# An antibody Fv against a Rap1a immunity protein

The target is a Rap1a immunity protein domain-containing protein from Rhodocyclaceae, possibly a single domain of it: MHASRSLLPVTFCLVAGLATPGAHGAPTFKVLGFDDMSCQAWIASRDDSEQRTLYLAWMRGVLTGHNYARPAQQVSAISSGTLENFVNRYCSEKPKGDFGEAVLRLADQFSGRNAPITK

The starting Fv, numbered sequentially along each chain: VH: EVKLVESGPELKKPGETVKISCKASGFDFTEGSMNWVKQAPGKGLKWMGWINTDTGEPTYADDFKGRFAFSLETSASTAYLQINNLKNEDTATYFCARSLDFGFGMEYWGQGTTLTVSS VL: DIVMTQAPATLSVTPGDRVSLSCRASQSIDIDLYWYQQKSHESPRLLLKYASILQSGIPSRFSGSGSGSDFTLTINSVEPEDVGMYYCQNYWEPGYTFGGGTKLEIK

Structure prediction before any mutation:
């Protein structure tokens, strides 16, 4: 039998050093978006139609990805006006938030799930 | 259980001041907004405005700019509607209402506070 | 402000009827339209979001349709407990105005 013990102390130290209390229940994932995803950046883009168009296109990409991953809970086509109004309301309520989070909340509501994805 | 409990009925004279409370329980009070809605006797619903429960910033509908003030007591999970210089047309039931999903619609309503203003 | 107009003002029906309540916006509001029910001496109750998305806990006999400026609330088979006022509300622009309401009553 050729079983060998790995360096256990190194693995234990890395796990212990990275844990943050209070981050539980919801899965974390990497957002592949813009350098500045803040509601402040969203609000400022009101005066920059090219940037606003990029933000809206990115959000539609997120919704398409959602529909690919959750075909039983798809979000129907949503106009740019409805996307803008939803994100505007989200950012007015959470001015320190991210508009990337807003599109996730939109998917939660428009899919009929009314809750974040947890699995 | 999500609950909004308003203060009891008020009987006032013109020129007086009233302060109506709306106590929330069963959710994170600071996650969204609190709306106020007026319903005069035998009439429909009229949106008065809302207050951001995180920042305390109020927004008033045009007809309610002036004598009306929204405020919060965050430590008590309570929103307030104050009406100064009461007039006979302020006679109405006043509702607090909110959504848990960042102010999208009014999912939860207080029971209403009946205000009567008579000389 | 966007004016929301509801018709008819009063609708008298027999239990089991399929009924439709109209709501018209003075300009396009896309799908940003909400429906509420208010029974006598009660607080309003959210029925539908975004014109057609049924709120959790609302019976499936309620449905909504429309986009732009013309919206319909349908009750597939009216029950006696459905008596009350029905209000539409726009969320498109600030002011978030309600319609004047439709009273649903039993003959």
């Amino acid at each position: 039998m050729h079983a060998s013990r790995s360096l256990l102390p190194v693995t234990f130290c890395l796990v212990a050093g990275l844990a943050t209390p209070g981050a539980h229940g919801a899965p974390t994932f990497k957002v592949l978006g813009f350098d500045d995803m803040s509601c402040q950046a969203w609000i400022a883009s009101r005066d920059d139609s090219e940037q606003r168009t990029l933000y809206l296109a990115w959000m539609r990409g997120v919704l398409t990805g959602h529909n690919y991953a959750r075909p039983a809970q798809q979000v129907s086509a949503i106009s740019s006006g409805t996307l803008e109004n939803f994100v505007n309301r989200y950012c007015s309520e959470k001015p320190k938030g991210d508009f990337g989070e807003a599109v996730l909340r939109l998917a939660d509501q428009f899919s009929g799930r009314n809750a974040p994805i947890t699995k | 259980e999500v609950k909004l409990v308003e203060s009891g009925p008020e009987l006032k004279k013109p020129g007086e001041t009233v302060k109506i409370s709306c106590k929330a329980s069963g959710f994170d009070f600071t996650e969204g907004s609190m709306n106020w809605v007026k319903q005069a006797p035998g009439k429909g619903l009229k949106w008065m405005g809302w207050i951001n429960t995180d920042t305390g910033e109020p927004t008033y509908a045009d007809d309610f700019k002036g004598r009306f003030a929204f405020s919060l007591e965050t430590s008590a999970s309570t929103a307030y509607l104050q009406i100064n210089n009461l007039k006979n047309e302020d006679t109405a039931t006043y509702f607090c209402a909110r959504s848990l999903d960042f102010g999208f619609g009014m999912e939860y309503w207080g029971q209403g506070t009946t205000l009567t203003v008579s000389s | 402000d966007i004016v929301m107009t509801q018709a008819p003002a009063t609708l008298s029906v027999t239990p089991g009827d399929r009924v439709s309540l109209s709501c018209r916006a003075s300009q396009s509001i896309d799908i940003d339209l909400y429906w509420y029910q208010q029974k006598s001496h009660e607080s309003p109750r959210l029925l539908l979001k975004y014109a057609s998305i049924l709120q959790s806990g609302i019976p499936s006999r309620f449905s909504g349709s429309g986009s732009g400026s013309d919206f319909t609330l349908t009750i597939n088979s009216v029950e006696p407990e459905d008596v009350g006022m029905y209000y539409c509300q726009n969320y498109w622009e600030p002011g978030y105005t309600f319609g004047g309401g439709t009273k649903l009553e039993i003959k």

Every structure and outcome here is a computer prediction, and none has been measured.

## Along the edges of the site

We begin with light I53M, in CDR-L2, and predicted binding stays about the same. Methionine rests against the target's Phe110 just as isoleucine does, so either greasy side chain seems to serve. The starting design remains our reference, the best design so far.

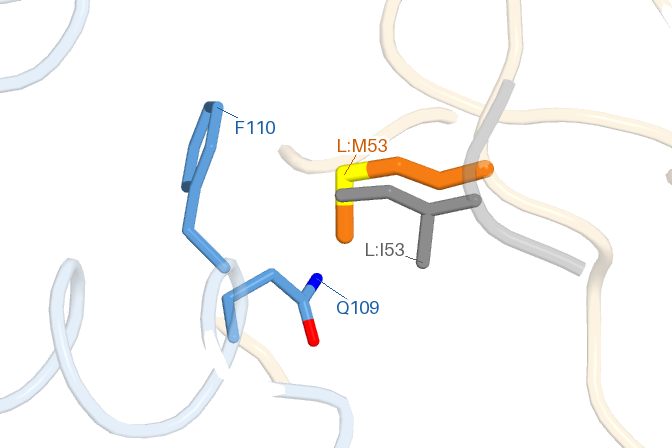
Light I53M beside target Gln109 and Phe110, with the old side chain gray, the new one orange and target residues blue. The close-ups each come from a single predicted structure, whose polar contacts are dashed; the discussion ignores those that don't recur across predictions.

Now take heavy T55I together with light Y91L. This variant is predicted to bind better and becomes the reference. In CDR-H2, threonine only grazes target Pro95, whereas isoleucine settles its larger hydrocarbon surface against the ring. In CDR-L3, leucine keeps tyrosine's packing and backbone hydrogen bond with target Arg89. Other contacts appear too, including a salt bridge from heavy Asp54 to target Lys96. We cannot divide the credit between the mutations.

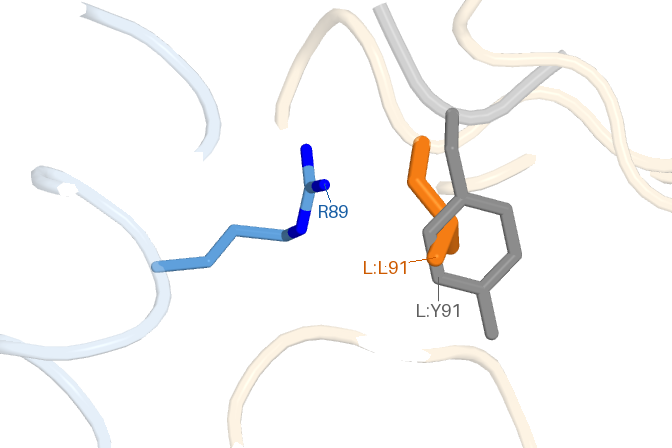
Light Y91L next to target Arg89.

Light D30N, in CDR-L1, is a predicted loss. Asparagine still hydrogen-bonds to target Ser79 and Thr82, but it lacks aspartate's charge, and a carboxylate may be the stronger partner for those hydroxyls. The distant salt bridge to target Lys96 also disappears, so the cause may not be purely local.

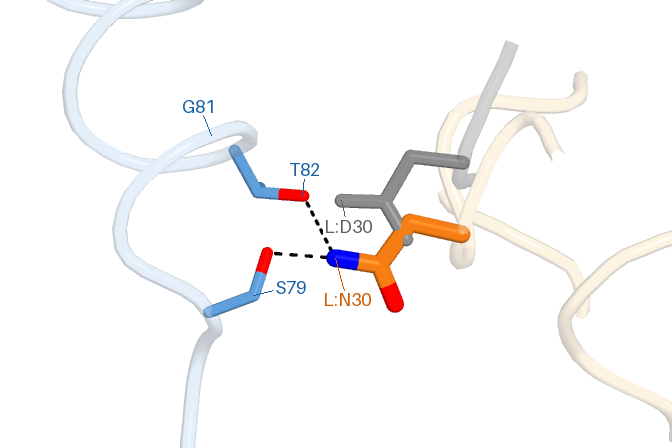
Light D30N with target Ser79, Gly81 and Thr82.

With heavy N52Y, the variant is predicted to bind far worse. This CDR-H2 asparagine hydrogen-bonds to the backbone of target Ser92 and Glu93. Tyrosine merely leans on that glutamate, while heavy Ser33 and Trp50 lose their packing against the same stretch. The ring is probably too bulky for a spot that suits a small amide.

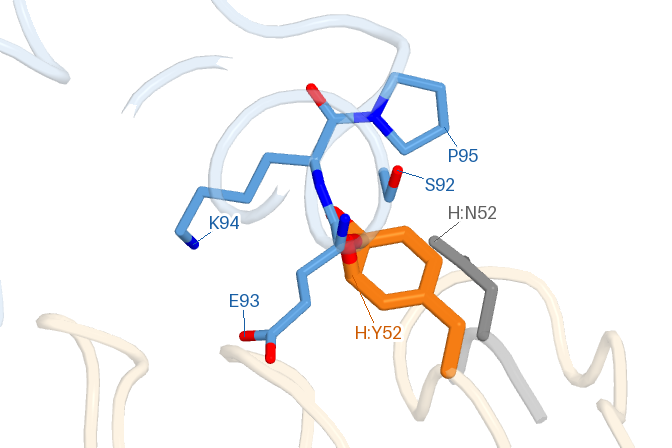
Heavy N52Y beside target Ser92, Glu93, Lys94 and Pro95.

Light D30E gives a predicted gain, and we carry it forward. Glutamate keeps aspartate's charge and its hydrogen bonds to target Ser79 and Thr82. With an extra methylene, it also touches target Gly81 and bonds to the backbone of Thr82. That reach plausibly outweighs some contacts lost elsewhere.

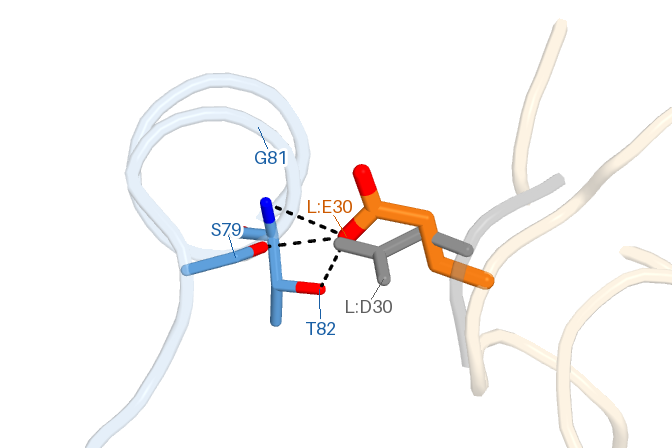
Light D30E with target Ser79, Gly81 and Thr82.

## CDR-H3 and its neighbours

Heavy F102P is a better predicted binder and takes over as the reference. Although the phenylalanine touches the target in the starting design, by this stage it has no stable contact. Proline nestles against target Tyr90, Glu93 and Lys94, and heavy Ser33 recovers a hydrogen bond to that glutamate. Proline's compact ring restricts the backbone, which may hold the loop in a shape that fits.

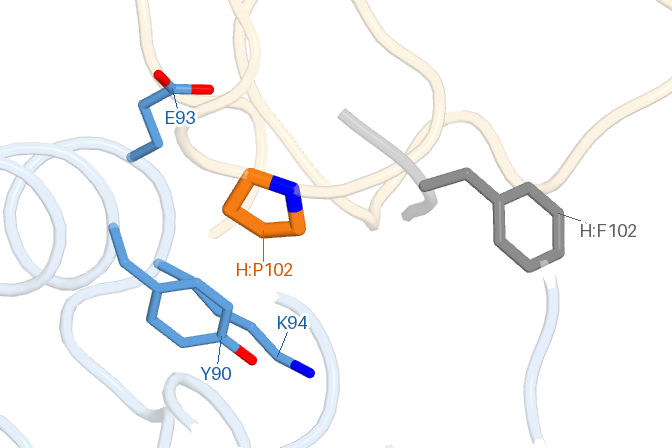
Heavy F102P near target Tyr90, Glu93 and Lys94, with the old binder overlaid on the new pose.

What about heavy D101G with P102G? The pair is predicted to bind worse. Gly101 trades aspartate's contact with target Arg105 for a backbone hydrogen bond to target Gln109, and Gly102 only brushes the surface. Heavy Glu31 also loses its salt bridge to target Lys94. Adjacent glycines remove packing surface and probably loosen the loop, though we cannot blame either alone.

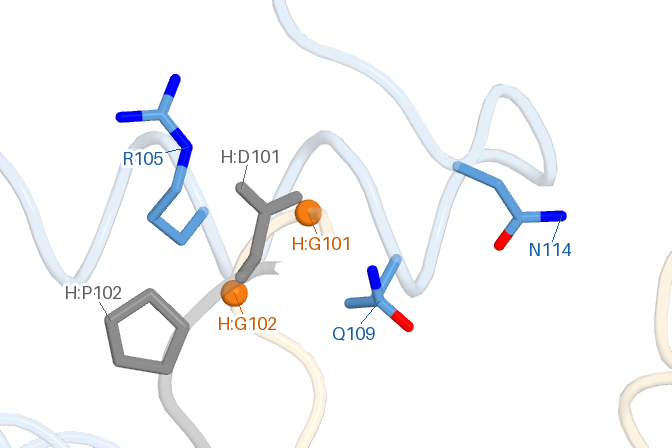
Heavy D101G and P102G near target Arg105, Gln109 and Asn114, with the old binder overlaid on the new pose.

Heavy T53V, in CDR-H2, leaves the prediction essentially unchanged. Threonine hardly reaches target Glu93, and the similarly sized valine makes no lasting contact, so there seems little to lose. We keep the reference.

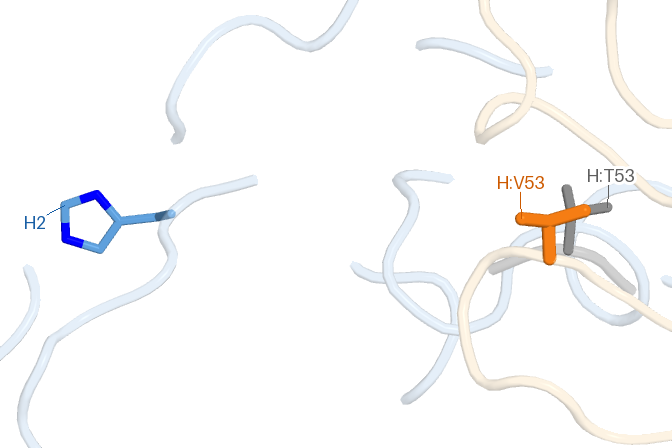
Heavy T53V with target His2.

Back in CDR-H3, heavy G103Y makes a poorer predicted binder. The glycine's backbone hydrogen-bonds to target Arg89 and Glu93. Tyrosine gives up those bonds for glancing contacts, and CDR-H2 loses packing against target Lys94 and Pro95. Having no side chain is probably what lets the loop come so close.

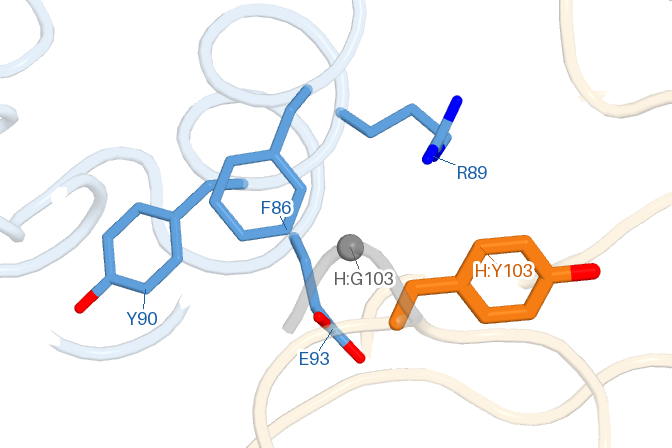
Heavy G103Y among target Phe86, Arg89, Tyr90 and Glu93.

Next door, heavy F104Y brings neither a predicted gain nor a loss. Both rings lie against target Arg105 and Gln109. Tyrosine adds a hydrogen bond to the backbone of that arginine but drops the contact with target Phe86, apparently an even trade. Phenylalanine stays.

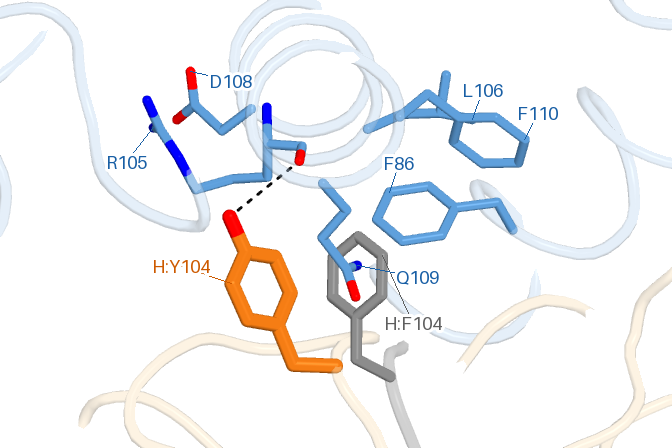
Heavy F104Y among target Phe86, Arg105, Leu106, Asp108, Gln109 and Phe110.

## Around target residues 92 to 96

Heavy D54E is predicted to bind about as well as the reference, and is not kept. Either acid lies along target Lys94, Pro95 and Lys96 and hydrogen-bonds to the backbone of Lys96. Here the extra length finds no new partner.

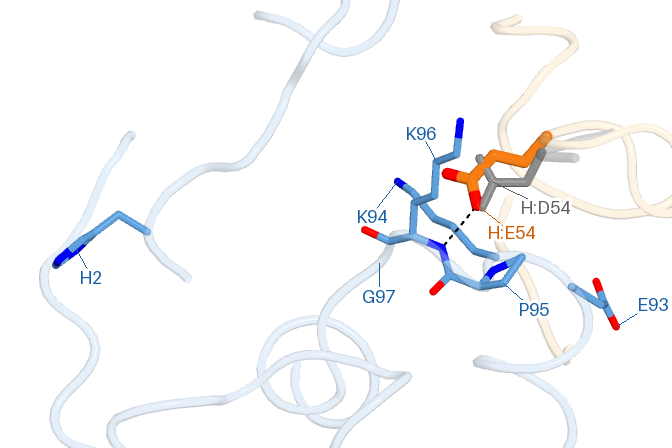
Heavy D54E with target His2, Glu93, Lys94, Pro95, Lys96 and Gly97.

For heavy W50S, predicted binding holds level and the reference stands. Tryptophan covers target Ser92 and Glu93, while serine makes no persistent contact, and heavy Ser33 and Pro102 lose interactions with that glutamate too. The contacts do not explain why this costs so little.

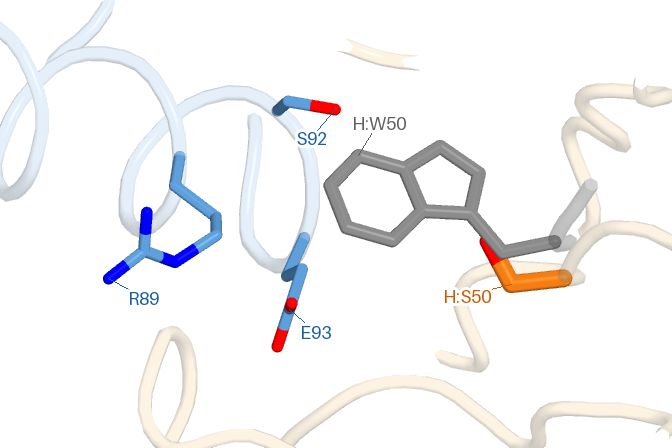
Heavy W50S near target Arg89, Ser92 and Glu93.

Pairing heavy S33H with light Y50V produces a predicted loss. In CDR-H1, histidine touches target Ser92 and Glu93 but lacks serine's hydrogen bond to the glutamate. In CDR-L2, valine keeps tyrosine's contact with target Phe110 but has no hydroxyl to offer target Arg89. Either missing bond could matter, although heavy W50S sheds the Ser33 bond without evident cost.

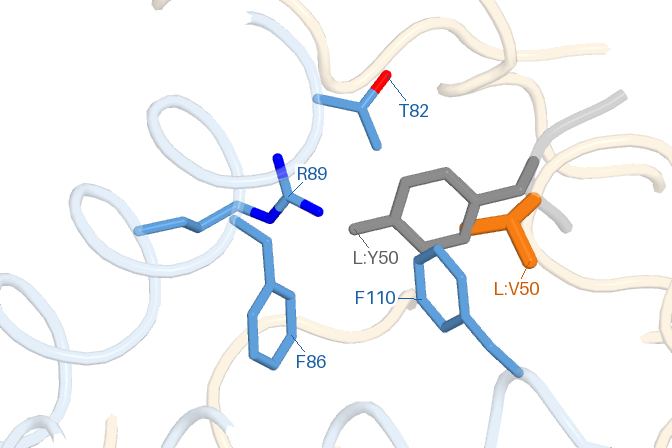
Light Y50V among target Thr82, Phe86, Arg89 and Phe110.

## CDR-L3 and CDR-L1

The variant with light L91F and Y96S is predicted to bind worse. Phe91 still lies against target Arg89, but leucine's backbone hydrogen bonds to target Asn85 and Arg89 are gone. Ser96 loses tyrosine's contact with the same arginine. Both mutations disturb its surroundings, a likely reason for the result, but their effects cannot be separated.

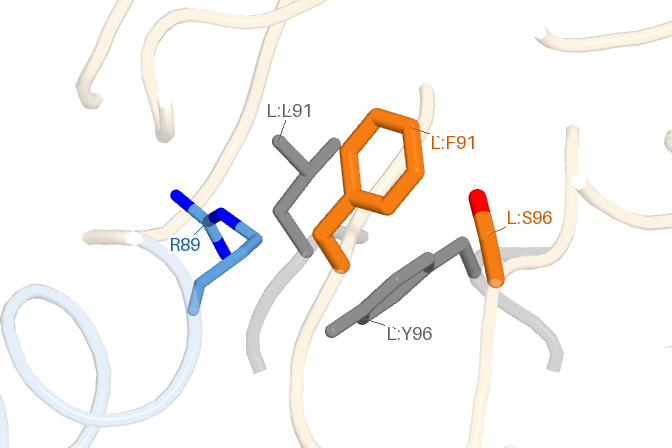
Light L91F and Y96S around target Arg89.

Heavy E57N combined with light E30R is a poorer predicted binder. Heavy position 57 has no firm target contact before or after. At light position 30, arginine retains only the hydrogen bond to target Ser79, losing Gly81 and Thr82, and heavy Asp54 loses contacts as well. This fits a preference for an acid at light 30, without isolating it.

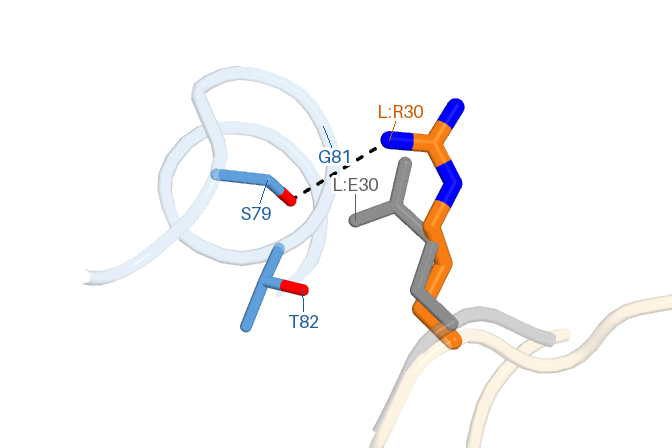
Light E30R with target Ser79, Gly81 and Thr82.

Light I31V makes no real difference to predicted binding, so isoleucine stays. It sits against target Thr82 and Phe110, whereas the shorter valine only skims the threonine. That packing seems to contribute little.

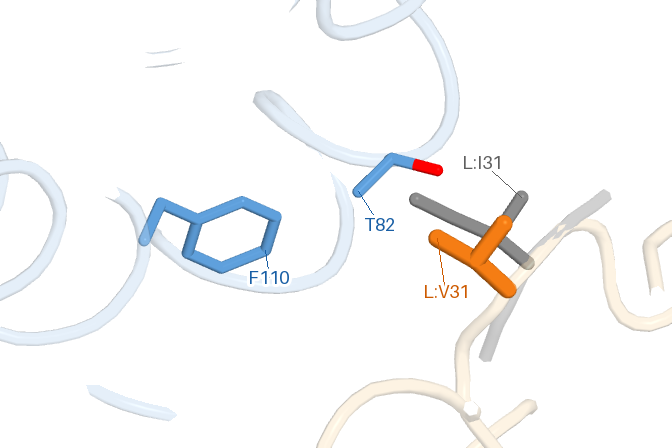
Light I31V beside target Thr82 and Phe110.

## What this target favors

The best design overall carries heavy T55I and F102P with light D30E and Y91L. It is predicted to bind far better than the starting Fv, with a confidently modelled interface.

Its sequence is: VH: EVKLVESGPELKKPGETVKISCKASGFDFTEGSMNWVKQAPGKGLKWMGWINTDIGEPTYADDFKGRFAFSLETSASTAYLQINNLKNEDTATYFCARSLDPGFGMEYWGQGTTLTVSS VL: DIVMTQAPATLSVTPGDRVSLSCRASQSIEIDLYWYQQKSHESPRLLLKYASILQSGIPSRFSGSGSGSDFTLTINSVEPEDVGMYYCQNLWEPGYTFGGGTKLEIK

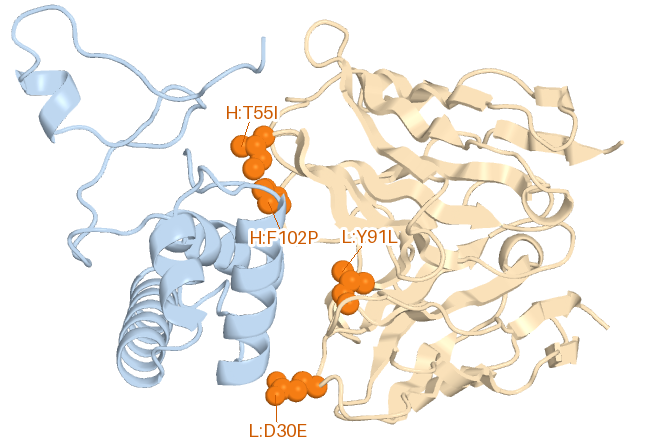
The whole final complex, with the target pale blue, the binder pale orange and side chains that differ from the start as orange spheres.

So what do the predictions favor? Against the target's Ser92 to Lys96 stretch, they favor a small amide at heavy 52 that can bond to the backbone, and either acid works at heavy 54. Isoleucine at heavy 55 covers target Pro95, though its gain is shared with leucine at light 91. CDR-H3 fares best with proline at 102 against target Tyr90, glycine at 103 beside target Arg89 and Glu93, and either phenylalanine or tyrosine at 104.

On the light chain, the predictions favor glutamate at 30, long enough to engage target Ser79, Gly81 and Thr82. They also support keeping the partners of target Arg89: Tyr50, Leu91 and Tyr96, each changed only in paired variants, and the untested salt bridge from Asp32. Light 31 and 53 and heavy 50 and 53 tolerate the substitutions tried.

What the predictions disfavor is a bulky ring at heavy 52 or 103, paired glycines at heavy 101 and 102, and giving up the negative charge at light 30.